An isoleucine sat among the glutamates of one target helix, a hydrophobic spot on an acidic surface, and each CDR loop of the starting nanobody reached it. The target was a SiaC family regulatory phosphoprotein domain-containing protein from Bacteroidota.

Target sequence: MEDLFVQGTDSLPNISFRISGELKITGRALPEDANAFFRPLLDWLRDFSADEINIEFNLDYFNTSVSKQLLDMFKIIEGNPANKVINIKWMYEDGDDEMLESGEIYSEMLKRFHFTFHKYAEIIE

Starting nanobody (VHH, 124 residues): QVQLVESGGGLVQAGGSLRLSCAASRRTDDIVITAWFRQAPGKEREFVAKIRWVGGRTTYGDSVKGRFTISRDNAEYLVYLQMDSLKPEDTAVYYCAAAVLPAGRGYEEDFDYWGQGTQVTVSS

Predicted structure:
């Protein structure tokens, strides 16, 4: 199997899933069809395993349909016993209490994940 | 499936208080957030308050901040809305709602389960 890269847009996240276990999701997630967008990501993760998985999660926004897909994605990773250590860096903008709360909720649902929360400064463009 | 049942609604004079309760039909192991919404006649449903079951973090709508308090009883699997300093504009049907996943901005579409509502009427 090969690394999976998806170039993002203003409304779709950048995806960098490496066979080494370094997984990145960055940007903004507002796909018109969340199931269609996430399906190849979930399929890749079903075939994937690594001794140590390091996830960088840096979305500035996602809607409810994406929230359901993200749980499915995390559960695929958690449910594979070949994945020995699962770390996730949950990034959020300073003052984005809803994004921080979302990460805290996922951390309570995903017992095998080691969550760290990383606040970054508000980006004014 | 989870069913939510509201209680505690009624008629009260302006300046008075009411306490609403929300009960789930089964344990809240799946529920991560419980919220209250309200809808006055001819108006859109409005976010009132929400509480996270783990950690107990609360968020309030601007129109009720400082007057309403949301709380939970983990042992009884109940969520309460204490409404103080009630005004006639608080007159509405109050709905309990629950989410089993993180919700984005507290919009009503972010909630998976809804109660049937309880009427609160505040007379002047």
């Amino acid at each position: 199997m090969e690394d999976l890269f998806v170039q993002g847009t203003d409304s779709l996240p950048n995806i960098s899933f490496r066979i080494s276990g370094e997984l990145k999701i960055t940007g903004r997630a507002l796909p018109e069809d969340a199931n269609a967008f996430f399906r190849p990501l979930l399929d890749w993760l079903r075939d994937f395993s690594a001794d140590e998985i390091n996830i960088e999660f840096n979305l500035d926004y996602f809607n409810t349909s994406v929230s359901k897909q993200l749980l499915d994605m995390f559960k695929i990773i958690e449910g594979n016993p070949a994945n020995k250590v699962i770390n996730i860096k949950w990034m959020y903008e300073d003052g984005d209490d809803e994004m921080l709360e979302s990460g805290e909720i996922y951390s309570e649902m995903l017992k095998r994940f080691h969550f760290t929360f990383h606040k970054y400064a508000e980006i004014i463009e | 499936q989870v069913q939510l049942v509201e209680s505690g609604g009624g008629l009260v004079q302006a300046g008075g208080s009411l306490r609403l309760s929300c009960a789930a039909s089964r344990r809240t192991d799946d529920i991560v957030i419980t919220a209250w919404f309200r809808q006055a006649p001819g108006k859109e449903r409005e976010f009132v308050a929400k509480i996270r079951w783990v950690g107990g973090r609360t968020t309030y709508g601007d129109s009720v901040k400082g007057r309403f308090t949301i709380s939970r009883d983990n042992a009884e699997y109940l969520v309460y809305l204490q409404m103080d300093s009630l005004k006639p504009e608080d007159t509405a049907v109050y709905y309990c709602a629950a989410a089993v996943l993180p919700a984005g901005r507290g919009y009503e579409e972010d909630f998976d389960y809804w109660g049937q509502g309880t009427q609160v009427t505040v007379s002047s």

All structures and binding outcomes here were computed, and none was measured. Residues are numbered sequentially along each chain, without an antibody numbering scheme, which makes that isoleucine target I105. In each round, a script changed the incumbent, the best design so far.

## Round 1: R52K and R57Y

Both changes replaced CDR2 arginines that formed salt bridges with target E104; R52 also lay against target E101 and I105. Applied to the incumbent, the pair was predicted to disfavor binding and was dropped. No reliable pose emerged. Tyrosine could not have kept the salt bridge, a possible cost that could not be separated from the effect of lysine.

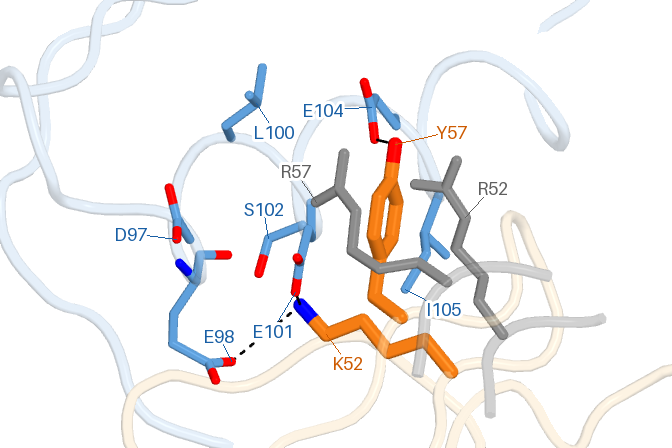
R52K and R57Y near target E101, E104 and I105, with old side chains gray, new ones orange and target residues blue. Each close-up shows one of several predicted models, with close polar atoms joined by dashes; the text counts only contacts that most of the models share.

## Round 2: R52A

Binder R52 alone was cut back to alanine, removing the side chain that met target E101, E104 and I105. For this variant, binding was expected to be far stronger than the incumbent's, and R52A was carried forward. A52 touched only E101, while binder R57 gained contact with target L100 and binder T59 hydrogen-bonded to target E98. The bulky arginine had probably kept CDR2 from settling against the helix, costing more than its salt bridge provided.

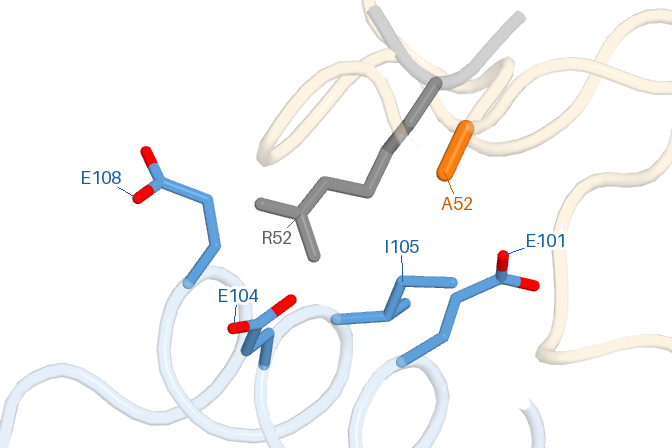
R52A beside target E101, E104, I105 and E108.

## Round 3: V54R and A103M

V54 in CDR2 rested on target E104 and E108, and A103 in CDR3 grazed target E98. The computed annotation for the pair was strongly affinity-reducing, so the incumbent stayed. R54 formed a salt bridge with E108 and the M103 backbone hydrogen-bonded to target S102, but binder R57 lost its L100 contact and E104 salt bridge. Either larger side chain may have displaced the loops.

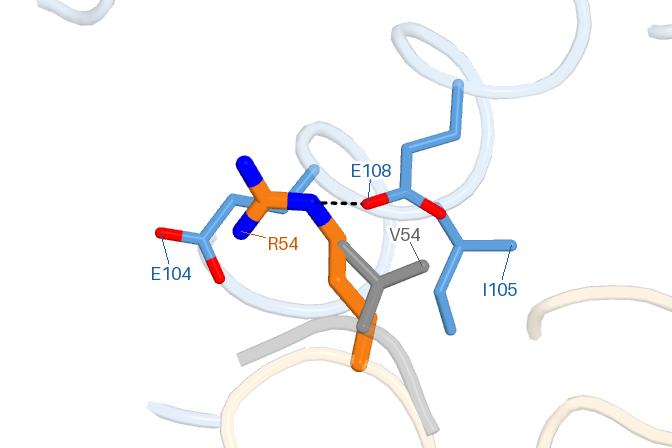
V54R beside target E104, I105 and E108.

## Round 4: G55R and A103G

G55 in CDR2 had no stable target contact, and binder A103 again only brushed target E98. With both changes, the binder was predicted to bind more avidly, and it became the incumbent. R55 lay against target E104 in a salt bridge, and the G103 backbone hydrogen-bonded to target S102. Binder V54 also gained packing with target I105, and binder D110 with target T64. Added positive charge plausibly suited the acidic helix, and glycine may have let CDR3 approach closely, but neither change was isolated.

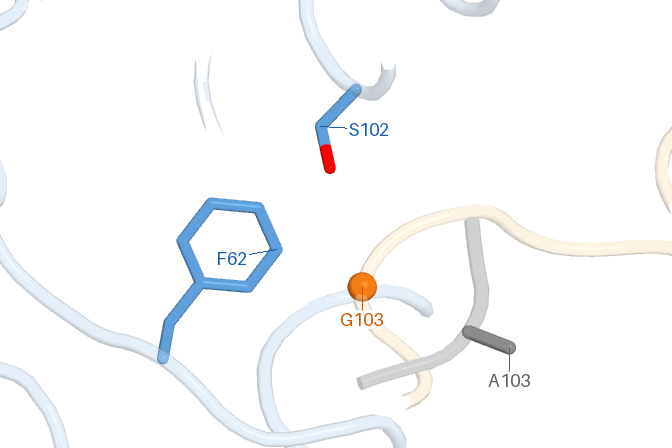
A103G beside target F62 and S102.

## Round 5: R57Y and D110A

Binder R57 stretched over target L100 and E101 and paired with E104, while D110 in CDR3 leaned on target T64. Applied to the incumbent, these changes strongly disfavored modelled binding and were discarded. Y57 touched E101 and E104, trading the salt bridge for a hydrogen bond, and A110 hardly reached T64. Despite new contacts elsewhere in CDR3, binder G103 lost its bond to target S102. Weaker charge pairing and a shifted loop were both plausible causes.

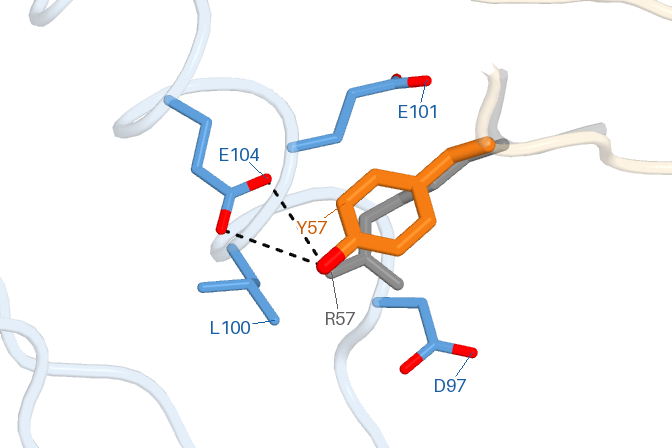
R57Y among target D97, L100, E101 and E104.

## Round 6: R57L and P102V

Binder R57, partner of target E104, was changed along with P102 in CDR3. The proline nestled against target S102, I105 and Y106, with its backbone hydrogen-bonded to target S67. For this variant, expected binding was far weaker than the incumbent's, and it was set aside. It could not be placed with confidence. Losing either the arginine's charge or the proline's rigid shape could have been responsible.

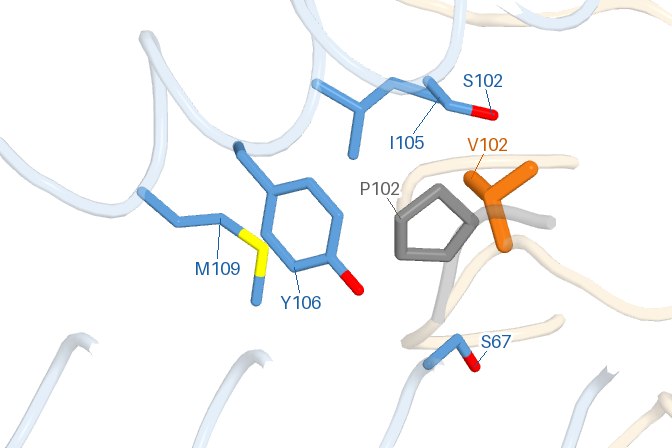
P102V among target S67, S102, I105, Y106 and M109.

## Round 7: G104H and E109Q

In CDR3, G104 skimmed target T64 and E98, and E109 skimmed T64. The predicted annotation was roughly affinity-neutral, and neither change was kept. H104 remained as marginal as the glycine, and Q109 had no lasting contact. Both positions appeared to lie at the rim of the interface.

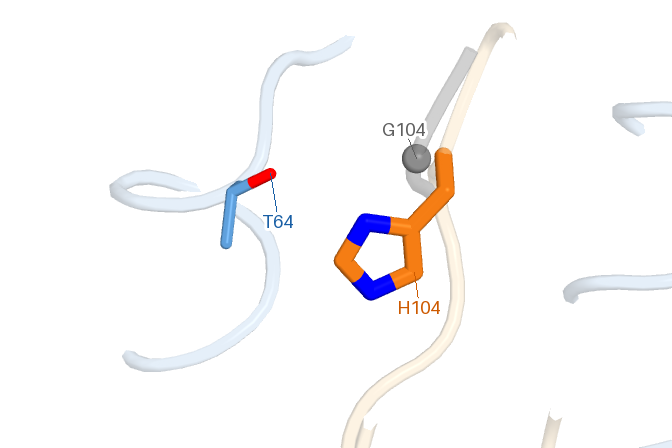
G104H beside target T64.

## Round 8: V32G and T59G

V32 in CDR1 sat against target I105, and T59 in CDR2 hydrogen-bonded to target E98. With glycine at both, the binder was predicted to bind far less avidly, and the incumbent stood. No dependable pose was available. Stripping these side chains presumably removed both interactions and may have loosened the loops.

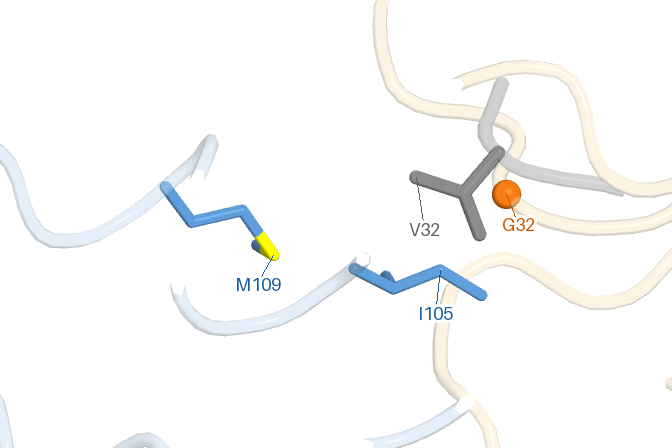
V32G beside target I105 and M109.

## Round 9: V100R

V100 in CDR3 made only glancing contact with target M109. Applied to the incumbent, V100R was about binding-neutral in the prediction and was not retained. Arginine engaged M109 no more than valine had, suggesting room for a long, charged side chain but no partner for it.

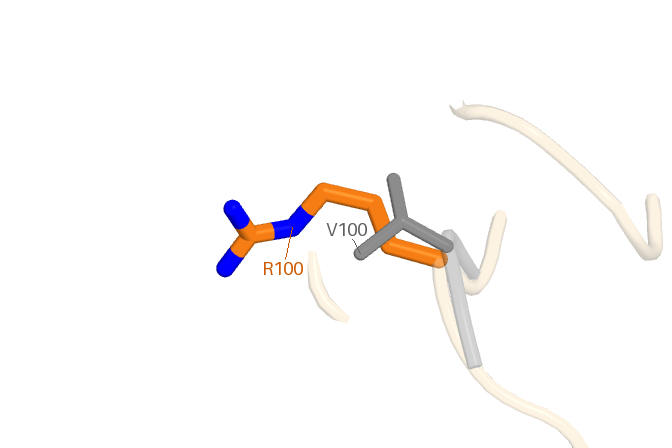
V100R, with no target residue near enough to be drawn.

## Round 10: V32I and K50N

Binder V32 touched target I105, and K50 in CDR2 formed salt bridges with target E98 and E101. For this variant, binding was expected to fall far below the incumbent's, and it was dropped. Its pose was uncertain. Neutralizing the lysine seemed the likelier cause, although the larger isoleucine might also have crowded I105.

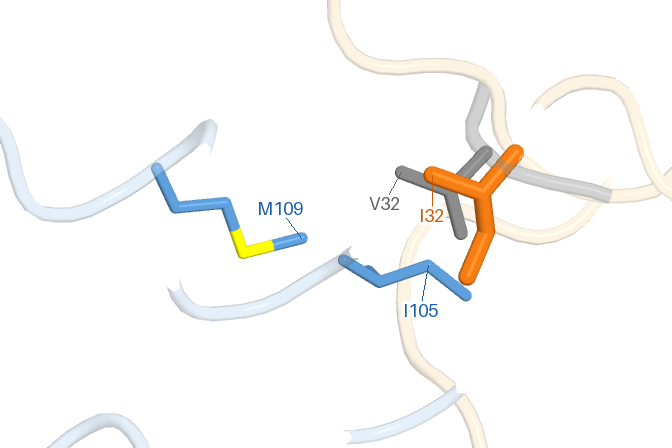
V32I beside target I105 and M109.

## Round 11: K50N and R105I

Binder K50, bridging target E98 and E101, was changed this time with R105 in CDR3, which lay against target Y61. The computed annotation was strongly affinity-reducing, leaving the incumbent in place. N50 had no steady partner, and binder I105 left Y61 and only grazed E98. Binder R57 lost its L100 contact and E104 salt bridge, and T59 its bond to E98. A second large loss involving K50N suggested that the lysine anchored CDR2, though it was never changed alone.

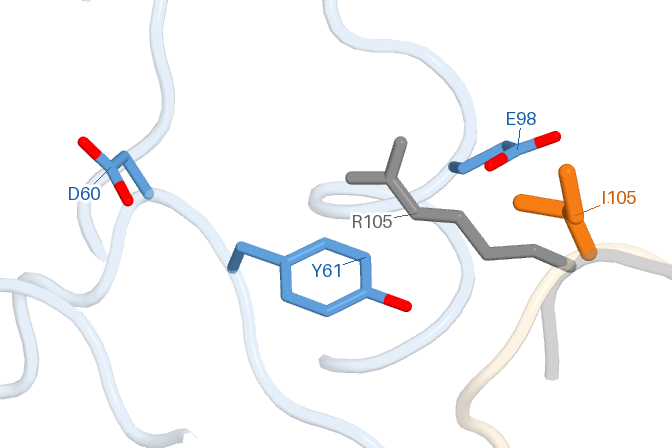
R105I near target D60, Y61 and E98.

## Round 12: A52L and L101Y

Binder A52 touched target E101, and L101 in CDR3 lay against K68 and L71 on another target helix. With both enlarged, the binder was modelled as binding far less avidly, and the changes were discarded. Y101 kept the same partners and L52 added target I105, but binder V54, R57 and T59 lost contact with target I105, L100 and E98, respectively. This undid the contacts gained in round 2, consistent with crowding at position 52, although the tyrosine may have contributed.

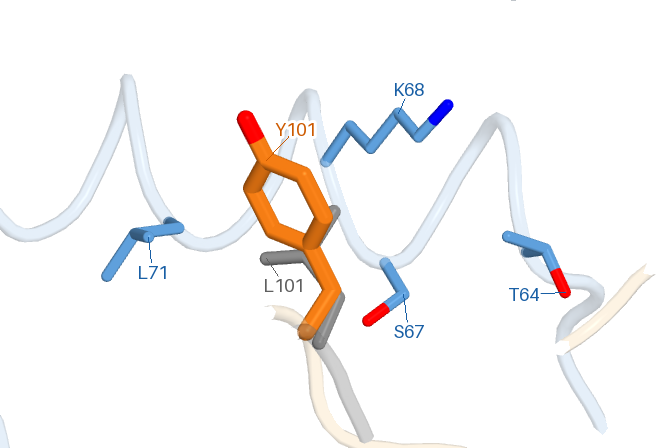
L101Y among target T64, S67, K68 and L71.

## Round 13: V54T and G103D

Binder V54 covered target E104, I105 and E108, and the binder's G103 backbone bonded to target S102. Applied to the incumbent, the pair was predicted to disfavor binding heavily and was not kept. T54 lost E104, and D103 exchanged the S102 bond for packing and a hydrogen bond with target T64. Polarity beside I105, or a carboxylate near the acidic helix, may have been costly.

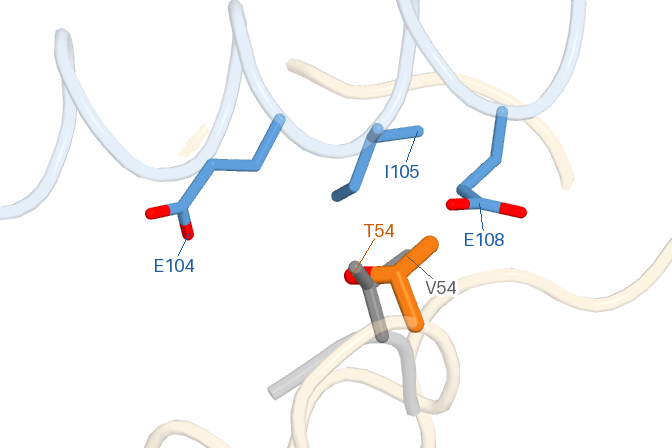
V54T beside target E104, I105 and E108.

## Round 14: R55P and D110K

Binder R55 formed a salt bridge with target E104, and binder D110 rested on target T64. For this variant, expected binding was weaker than that of the incumbent, which stayed. P55 still touched E104 without the charge pair, and K110 only brushed target T64 and E101. Binder V54 lost target E104 and I105, and T59 lost its hydrogen bond, so proline may also have distorted CDR2.

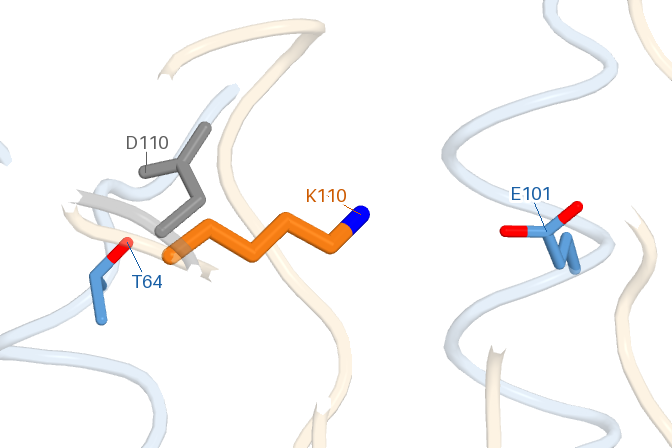
D110K near target T64 and E101.

## Round 15: I33W and D110Q

I33 in CDR1 met target I105, and binder D110 met target T64. The predicted annotation was strongly affinity-reducing, and both changes were dropped. W33 kept I105 and added packing and a hydrogen bond with target E101, while Q110 scarcely reached T64. CDR3 gained hydrogen bonds to the target backbone at D60 and F62, but binder R57, T59 and G103 lost their respective links to target L100, E98 and S102. The large indole may have pushed the binder into a poorer fit.

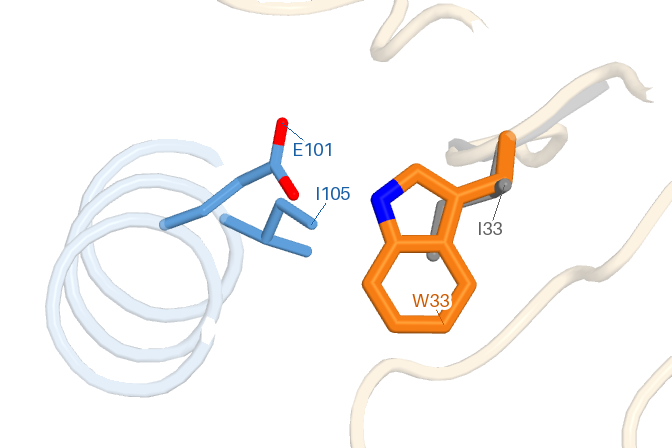
I33W beside target E101 and I105.

## Round 16: V100K and G104A

In CDR3, V100 lightly touched target M109, and G104 lightly touched target T64 and E98. With these changes, the binder was predicted to bind more avidly, and it replaced the incumbent. K100 and A104 made the same faint contacts, which left the gain unexplained. Added positive charge or a stiffer loop might have helped.

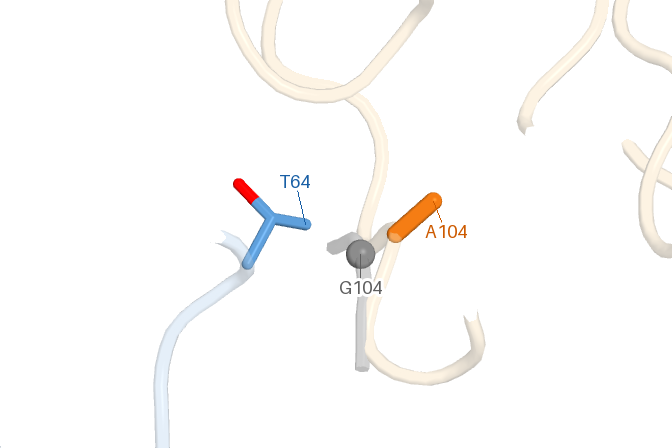
G104A beside target T64.

## The best design and its interface

The best design carried R52A, G55R, V100K, A103G and G104A. It was predicted to bind far better than the starting nanobody, with a confidently modelled interface.

Final sequence: QVQLVESGGGLVQAGGSLRLSCAASRRTDDIVITAWFRQAPGKEREFVAKIAWVRGRTTYGDSVKGRFTISRDNAEYLVYLQMDSLKPEDTAVYYCAAAKLPGARGYEEDFDYWGQGTQVTVSS

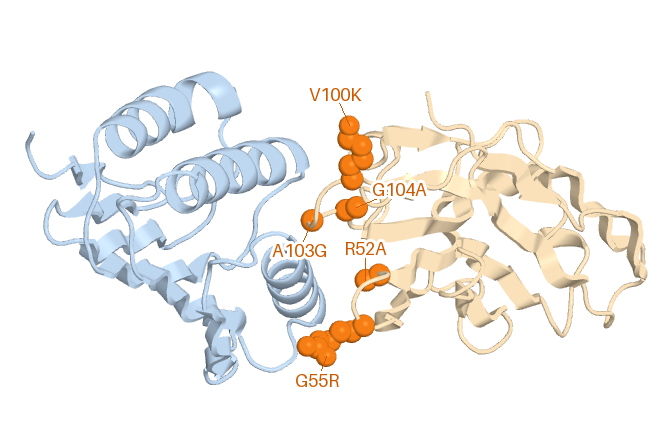
The final complex, with the target pale blue, the binder pale orange and side chains that differ from the start as orange spheres.

The predictions favored well-placed positive charge along the target's acidic helix: binder K50 against E98 and E101, and R55 and R57 against E104, supported by a hydrogen bond from T59 to E98. Around target I105, they favored modest hydrophobic side chains at binder V32, I33, V54 and P102. Binder L101 extended the interface to target K68 and L71, R105 to Y61 and E98, and D110 to T64.

They also favored small residues where the loops came close to the helix, namely alanine at binder position 52 and, less certainly, glycine at 103. Peripheral positions 100 and 104 tolerated variety and did best with lysine and alanine together. Only R52A was an isolated gain, so the other preferences rested on paired changes and modelled contacts. The predictions argued against neutralizing K50, R55 or R57, replacing P102 or D110, or adding bulk at 33, 52, 54 or 103, where new contacts repeatedly came with the loss of established ones.